# Nanobody substitutions against a polysaccharide lyase 14 domain-containing protein

Target sequence: MTSSGTLRITLQKNALSGAGGLISNTKLTDGSAYELDFDVKFHSQFDWSRGGKVGFGFGLGNGNTGCNVATDGNGGTLRLMWYNNPSTKRVYFHPYLYHKDMPGPCGDNFGKSYPSGGSIEKGKWYKVHMYVKSNTGSNKNGRVQVKINGVTLIDQDIRWTTNDSKRLINNLSFHSFRGGKGDEWKSNTDGYIYYDNLMVRQIS

Starting nanobody sequence: QVQLVESGGGLVQPGRSLRLSCAASGYTSIIIFMAWYRQAPGKQRELVASILGNGNEGYADSVKGRFTISRDNGKNTVYLQMNSLKPEDTAVYYCNVLSSNYWGQGTQVTVSS

Modelled complex:
């Protein structure tokens, strides 16, 4: 923890997922639309490794994570990842969604990245904004928006669920951890991620 | 405008207890993270205890087992129960809602014989 009122999360060396980082979920009042903001900074000496989950996100209905086949229509999630492309060495944020129409068993990034060219920087604060609107029935009338420093990462209609008893937003995730699976996602050093200025607001 | 108001401080003898309270007002956002910090004269402000919306608690090593953080369910109020107070706990105590830009005036705790 820091003296400035920021929150520091340690990503332990040689570890993945919650064993080396943080997985926290908070129940939210059921709502059809939510937004959040937070600031995030990677330590100036942060080893990017391959990537991981970072920051705050939302869950709808039963949620879904962990590369479970999630096409039952009873839940969805929105999270943010950082990724270090092993071929280009470009480091970027991307969205990471579980939704009814996802093409595979693991989360969908829609081919989106921030920045659209180049890399994010160590030691720099980024402002993250997320907006989620649930869909009704089997209609693609839900919404997802993520902005980084005011720049749109993703902004589109989406079908989260097909079961209206499971359509509402009900979870705030706080996930800071490396991985992926496999040793290429680990780091030989402890890493630090800093958070500040969390705001969560129910819209409807 | 966000306001944080700390109360419950005072002058107490070593080994005694105090209970601090913090109220956050003017906030239109759901408050997820609440924490207590303290700052002794000539020292940097340090985290004392934290509580997440899911109830997970964290404590600095120097207060673990003696201090307990709690909050009202769904409320903008956080408490710090301070037991077995020591002279080194003397400080101004501040609450915070994960915002480096918004601090209250704090409440003075003085532990002295």
């Amino acid at each position: 923890m820091t003296s400035s009122g920021t929150l520091r999360i340690t990503l332990q060396k040689n570890a993945l997922s919650g064993a080396g980082g943080l997985i926290s979920n908070t129940k939210l009042t059921d709502g059809s639309a939510y937004e959040l903001d937070f600031d995030v900074k990677f330590h100036s000496q942060f080893d990017w490794s391959r990537g991981g989950k970072v920051g705050f996100g939302f869950g709808l209905g039963n949620g879904n994570t962990g590369c479970n086949v999630a096409t039952d229509g009873n839940g969805g999630t929105l999270r943010l990842m950082w990724y270090n492309n092993p071929s280009t060495k470009r480091v970027y944020f991307h969205p990471y969604l579980y939704h009814k129409d996802m093409p595979g068993p693991c989360g969908d990034n829609f081919g989106k990245s921030y920045p659209s060219g180049g890399s994010i920087e160590k030691g720099k604060w980024y402002k993250v904004h997320m907006y989620v609107k649930s869909n009704t029935g089997s209609n693609k009338n839900g919404r997802v928006q993520v902005k980084i420093n005011g720049v749109t990462l993703i902004d589109q209609d989406i079908r989260w669920t097909t079961n209206d008893s499971k359509r509402l937003i009900n979870n705030l995730s706080f996930h800071s951890f490396r991985g992926g699976k496999g040793d290429e996602w680990k780091s030989n050093t402890d890493g630090y991620i800093y958070y500040d200025n969390l705001m969560v607001r129910q819209i409807s | 405008q966000v306001q944080l108001v700390e109360s419950g401080g005072g002058l107490v003898q070593p080994g005694r207890s105090l209970r601090l309270s913090c109220a956050a007002s003017g906030y239109t956002s759901i408050i997820i993270f609440m924490a207590w910090y303290r700052q002794a004269p000539g020292k940097q402000r340090e985290l004392v205890a934290s509580i997440l919306g899911n109830g997970n608690e964290g404590y600095a090593d120097s207060v673990k087992g003696r201090f307990t953080i709690s909050r009202d369910n769904g409320k903008n109020t956080v408490y710090l129960q301070m037991n077995s107070l020591k002279p080194e706990d003397t400080a101004v105590y501040y609450c915070n809602v994960l915002s480096s830009n918004y601090w209250g005036q704090g409440t003075q705790v003085t532990v002295s014989s």

The target was a polysaccharide lyase 14 domain-containing protein from Bdelloidea, possibly a single domain of it. The site lay mostly on β-strands. At the start, the binder's CDR1 covered target Leu7, Leu172 and Leu198 through Val200, CDR2 reached target Ser24, and CDR3 lay beside target Asp196 and Asn197.

All structures and binding effects described here were computed, and none was measured. Numbering is sequential along each chain and follows no antibody scheme. All substitutions were in the binder.

## I30T

Binder Ile30, in CDR1, rested against target Val200, and their backbones shared a hydrogen bond. The calculation strongly disfavored threonine here. The mutant could not be placed reliably on the target, so its contacts were unknown. Threonine kept the β-branch, but may have been too small and polar to cover the valine. Ile30 stayed.

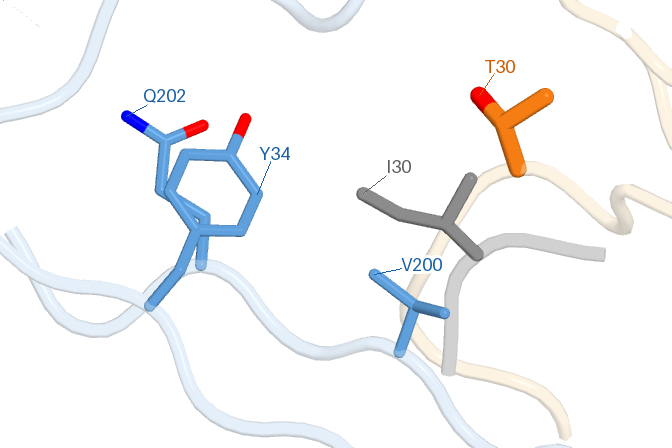
I30T is overlaid on the earlier pose near target Tyr34, Val200 and Gln202, with the old side chain gray, the new one orange and target residues blue. Dashes in these pictures mark polar contacts in a single prediction; the text follows the consensus of the predictions, so the two can differ.

## G53Y and S100N

Binder Gly53, in CDR2, grazed target Thr26, while Ser100, in CDR3, hydrogen-bonded to target Asp196. Together these substitutions were heavily disfavored and were dropped. No dependable pose emerged. Tyrosine might have crowded the loop, but the two effects could not be separated.

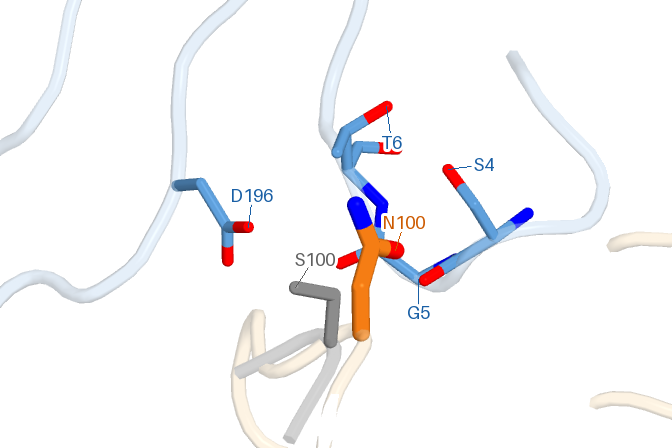
S100N is overlaid on the earlier pose near target Ser4, Gly5, Thr6 and Asp196.

## L98N

Binder Leu98, in CDR3, touched target Thr6, Leu7 and Asp196 and paired with the backbone of target Asn197. Asparagine was strongly favored by the calculation, and this mutant became the working design.

Asn98 paired with the backbone of target Leu198 instead, also resting against that residue and hydrogen-bonding to its backbone through the side chain. Binder Ile32, Leu52 and Asn54 gained packing against target Val200, Leu22 and Ser24, respectively. Binder Ser99 and Ser100 gave up their earlier hydrogen bonds to target Asn197 and Asp196. The amide probably suited exposed backbone groups that leucine could not satisfy, letting CDR3 settle differently.

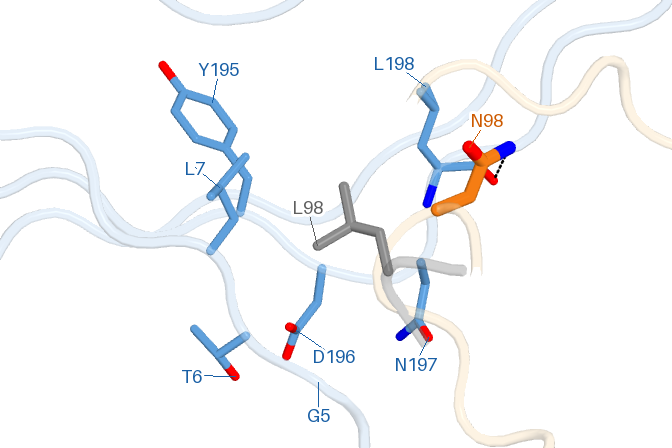
L98N is shown with target Gly5 through Leu7 and Tyr195 through Leu198.

## N101S

Binder Asn101, in CDR3, only brushed target Ser4 and Asn197. Serine was neither favored nor disfavored, and the working design was unchanged. Ser101 still skimmed target Asn197, while binder Leu52 and Asn54 lost their packing. Such a peripheral side chain probably contributed little directly.

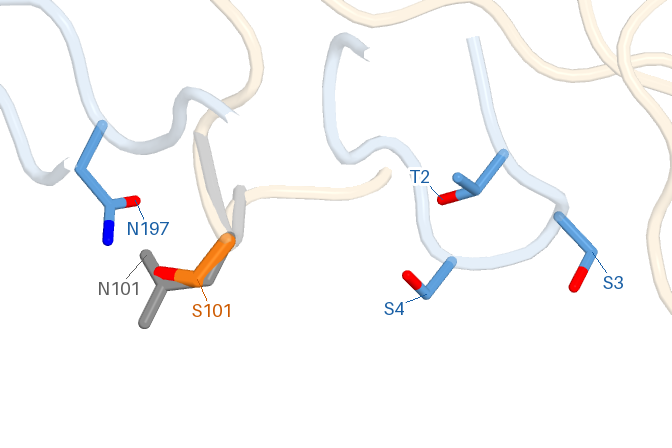
N101S is shown near target Thr2, Ser3, Ser4 and Asn197.

## N101Y

The same asparagine, lightly touching target Ser4 and Asn197, was changed to tyrosine. The calculation disfavored this mutant, so Asn101 remained.

The ring made only glancing contact with target Asn197. Binder Tyr37 reached target Thr2 and Ser3, and binder Asn98 gained a backbone bond to target Asn197. However, binder Ile32, Leu52 and Ser99 lost contacts with target Val200, Leu22 and Gly5, respectively. The added bulk may have shifted the binder without finding useful packing itself.

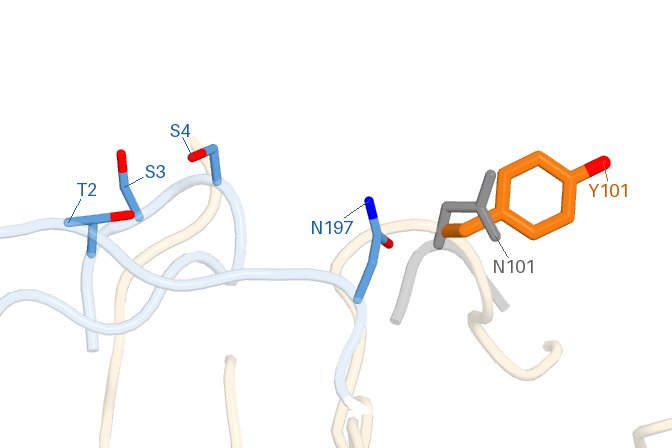
N101Y is shown near target Thr2, Ser3, Ser4 and Asn197.

## I32P

Binder Ile32, in CDR1, sat among target Leu172, Leu198 and Val200. Proline was disfavored by a wide margin and was not kept. The mutant had no trustworthy placement. Proline restricts the backbone and lacks an amide hydrogen, so it may have distorted CDR1 over this hydrophobic patch.

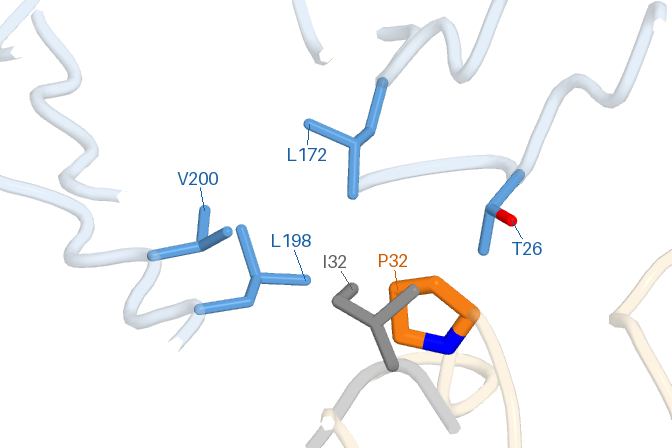
I32P is shown with target Thr26, Leu172, Leu198 and Val200.

## N54D

Binder Asn54, in CDR2, touched and hydrogen-bonded to target Ser24. The calculation favored aspartate, which entered the working design.

Asp54 kept those contacts and added a hydrogen bond to the backbone of target Asn25. Binder Tyr37 also bonded to the backbone of target Thr6, and binder Leu52 reached target Phe174. Similar in size to the amide, the carboxylate was probably a better acceptor for the nearby hydroxyl and backbone NH.

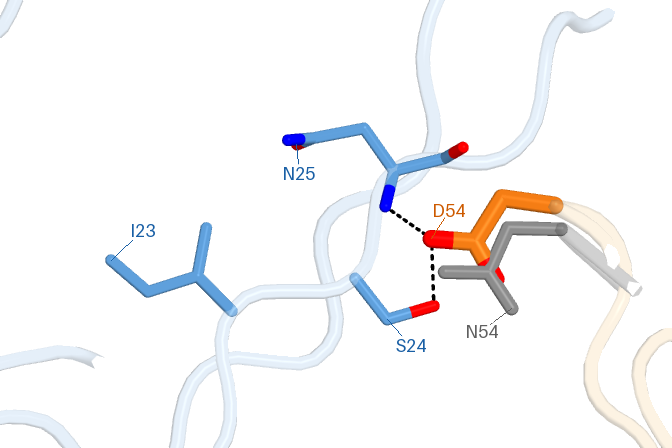
N54D is shown beside target Ile23, Ser24 and Asn25.

## I32L

Binder Ile32, still against target Leu172, Leu198 and Val200, was exchanged for its isomer leucine. This substitution was strongly disfavored and was discarded.

Leu32 kept target Leu172 and Leu198 and reached Thr26 and Phe56, but left Val200. Binder Asp54 lost its bond to target Asn25. With hydrophobicity nearly unchanged, the likely cause was shape: branching farther from the backbone may have altered how the loops sat.

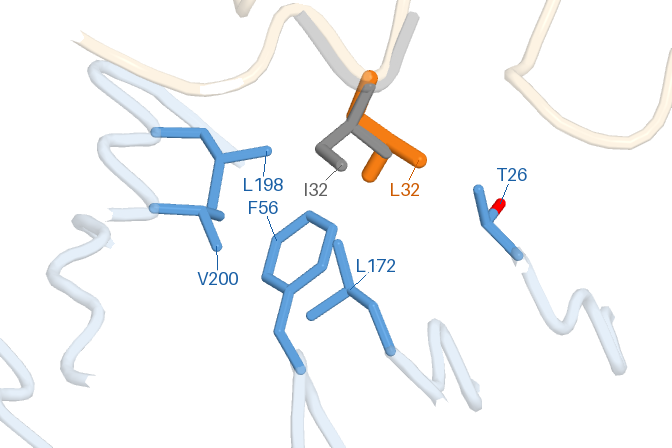
I32L is shown among target Thr26, Phe56, Leu172, Leu198 and Val200.

## I30F

In the working design, binder Ile30 touched target Tyr34 and Val200 and paired with the latter's backbone. Phenylalanine was disfavored by the calculation, and isoleucine was retained.

Phe30 preserved those contacts and extended to target Leu28 and Thr29. However, binder Tyr37 lost its bond to target Thr6, and binder Leu52 left target Phe174. Accommodating the ring may have cost more elsewhere than it gained locally.

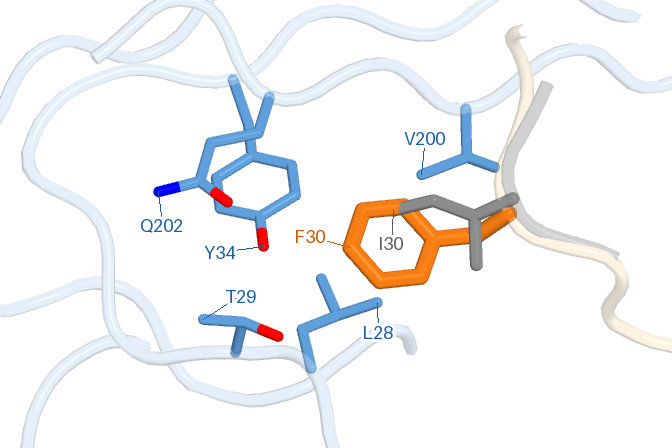
I30F is shown with target Leu28, Thr29, Tyr34 and Val200.

## S100R

Binder Ser100 by now made only faint contact with target Asn197. The calculation disfavored arginine, leaving serine in place. Arg100 lay more fully against target Asn197, and binder Arg45 gained a hydrogen bond to target Ser4. These added contacts did not explain the result.

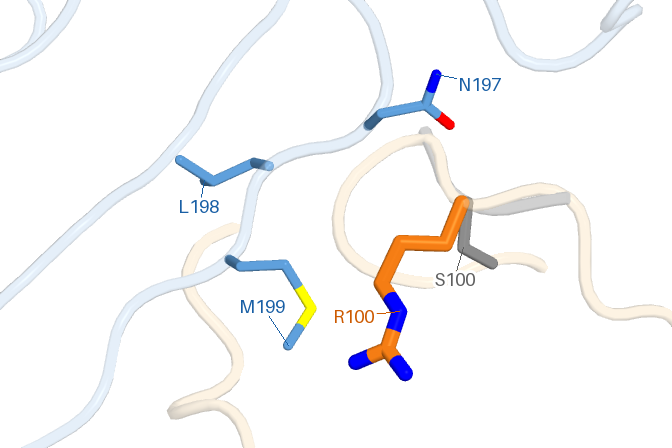
S100R is shown beside target Asn197, Leu198 and Met199.

## L52I

Binder Leu52, in CDR2, leaned on target Leu22 and Phe174. The isoleucine mutant was disfavored and was set aside.

Ile52 kept target Phe174 but traded Leu22 for Leu7. CDR1 gained contacts with target Thr26, Leu28 and Met199, although binder Ile32 left target Val200. Hydrogen bonds from binder Tyr37 to target Thr6 and from binder Asp54 to target Ser24 disappeared. A β-branch here may have displaced the neighboring aspartate.

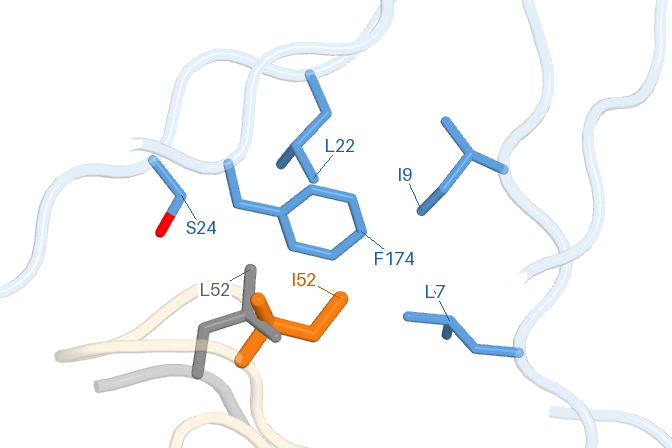
L52I is shown with target Leu7, Leu22, Ser24 and Phe174.

## F33L and L52Y

Binder Phe33, in CDR1, covered target Leu7, Phe56 and Leu198, while binder Leu52 touched target Leu22 and Phe174. The calculation had no clear preference between this mutant and the working design, which stayed as it was.

Leu33 retained only target Leu7, which Tyr52 also reached while keeping the old contacts at position 52. Binder Asn56 bonded to the backbone of target Ile23, and CDR1 gained target Thr26 and Leu28, though binder Ile32 left target Val200. The larger residue may have offset the smaller, but neither was tried alone.

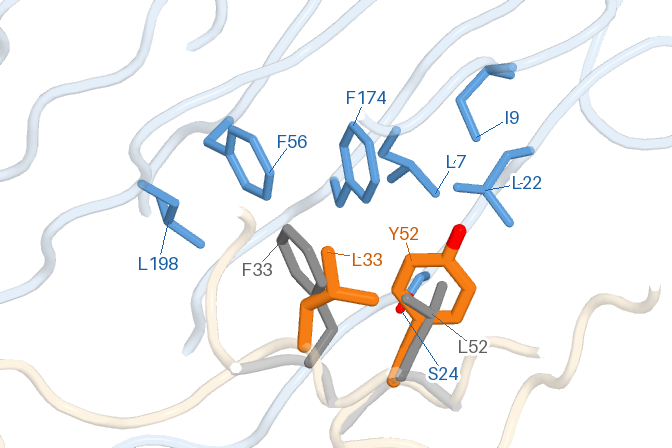
F33L and L52Y are shown with target Leu7, Leu22, Phe56, Phe174 and Leu198.

## S29N and L52M

Binder Ser29, in CDR1, touched target Met199 and hydrogen-bonded to the backbone of target Val200. Binder Leu52 still met target Leu22 and Phe174. The pair was favored by the calculation, and both substitutions joined the working design.

Asn29 lay against target Met199 and Val200 without the old hydrogen bond, and Met52 touched target Ser24 and Phe174. Binder Ile30, Ile32 and Phe33 gained target Leu28, Thr26 and Phe174, respectively, while binder Asn98 lost its side-chain bond to target Leu198. Broader CDR1 packing plausibly outweighed the lost bonds, though neither substitution could be credited separately.

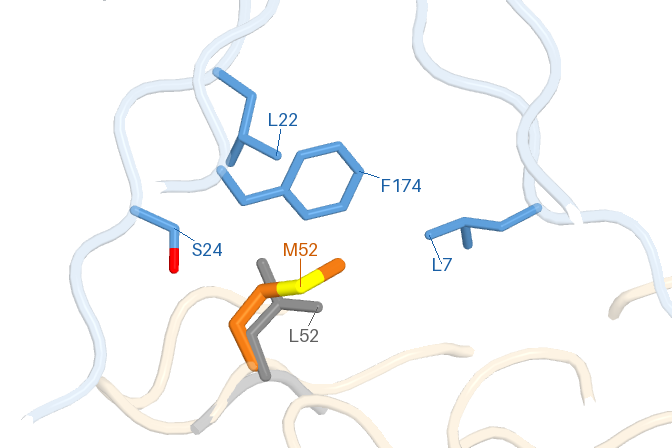
L52M is shown with target Leu7, Leu22, Ser24 and Phe174.

## G53K

Binder Gly53 scarcely reached target Thr26. The calculation strongly disfavored lysine, and glycine stayed.

Lys53 rested on target Thr26, but binder Asn29, Ile30 and Phe33 lost packing against target Val200, Tyr34 and Phe174, respectively. A long side chain may have pushed CDR1 away, or CDR2 may have needed glycine's backbone freedom. Either reading also fitted the earlier mutant containing G53Y.

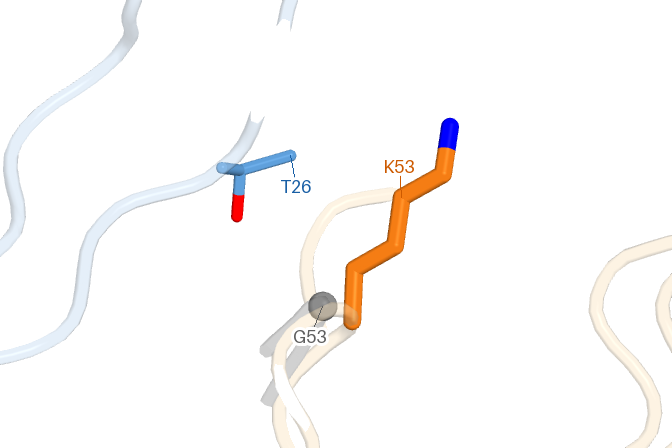
G53K is shown next to target Thr26.

## D54H and S99Y

Binder Asp54 touched and hydrogen-bonded to target Ser24 and Asn25. Binder Ser99, in CDR3, touched target Asp196 and bonded to the backbones of target Gly5 and Asn197. This combination was heavily disfavored and was not carried forward.

His54 had no persistent target contact. Tyr99 spread over target Gly5, Thr6, Leu7 and Asp196, keeping the bond to Asn197 but not to Gly5. Binder Asn98 regained its side-chain bond to target Leu198, while CDR1 lost some packing. Removing the carboxylate was a plausible cause, but tyrosine's bulk could also have contributed.

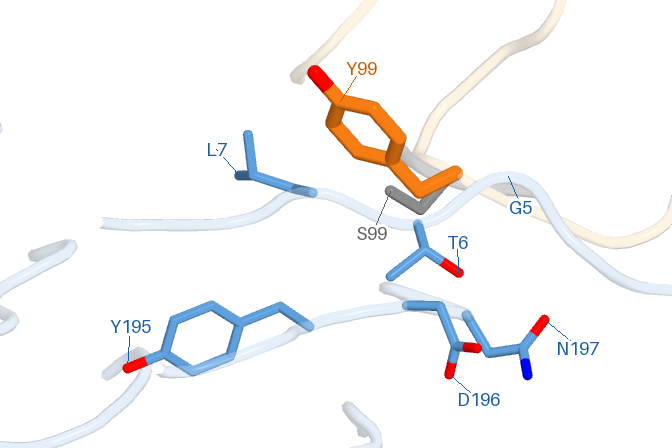
S99Y is shown with target Gly5 through Leu7 and Tyr195 through Asn197.

## I32V

Binder Ile32 now contacted target Thr26, Leu172, Leu198 and Val200. The calculation was essentially indifferent to valine, and isoleucine was kept. Val32 touched only target Leu172 and Leu198. Alongside the leucine and proline results, this suggested that β-branching mattered more than reach.

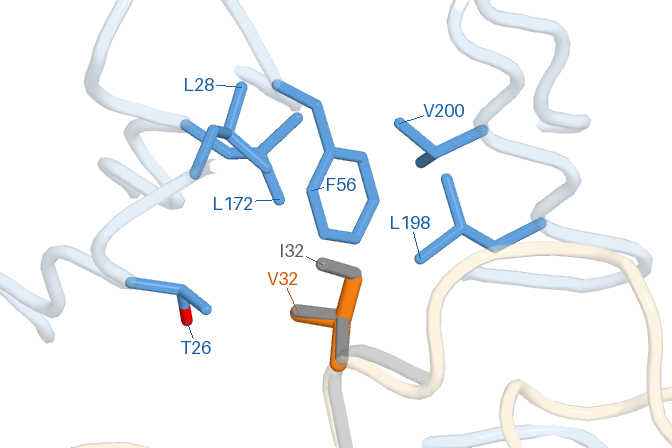
I32V is shown among target Thr26, Leu172, Leu198 and Val200.

## The final design

The best design overall carried S29N, L52M, N54D and L98N. It was strongly favored over the start by the calculation, and its interface was predicted with confidence.

Final nanobody sequence: QVQLVESGGGLVQPGRSLRLSCAASGYTNIIIFMAWYRQAPGKQRELVASIMGDGNEGYADSVKGRFTISRDNGKNTVYLQMNSLKPEDTAVYYCNVNSSNYWGQGTQVTVSS

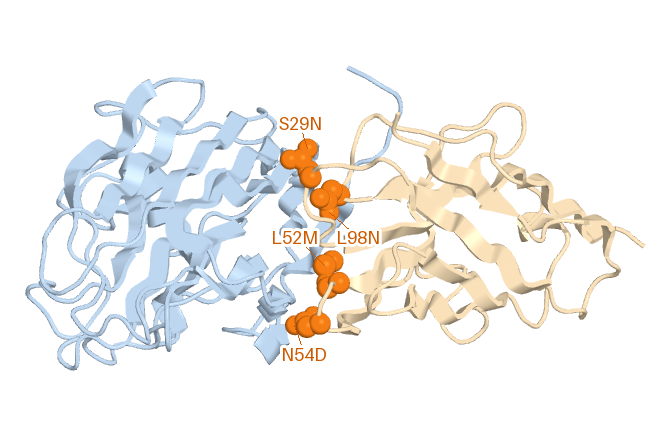
The whole final complex is shown with the target pale blue, the binder pale orange and side chains that differ from the start as orange spheres.

## What this target wants from a binder

The predictions favored a hydrophobic center with polar edges. Binder Ile30 paired with the backbone of target Val200 and was preferred to both threonine and phenylalanine. Binder position 32 suited isoleucine or valine against target Leu172 and Leu198. Binder Phe33 and Met52 covered the patch around target Phe174, although methionine was favored only in combination with Asn29, and Leu33 with Tyr52 was tolerated.

At the edges, the predictions favored short hydrogen-bonding side chains: binder Asp54 at target Ser24 and Asn25, and binder Asn98 beside target Leu198, with binder Ser99 continuing the backbone pairing at target Asn197.

In the binder, they argued against proline or leucine at 32, isoleucine at 52, lysine at 53, arginine at 100 and tyrosine at 101, as well as the pairs G53Y with S100N and D54H with S99Y. Larger side chains often added local contacts while disturbing others, so predicted binding appeared to depend on how well the three loops fitted together.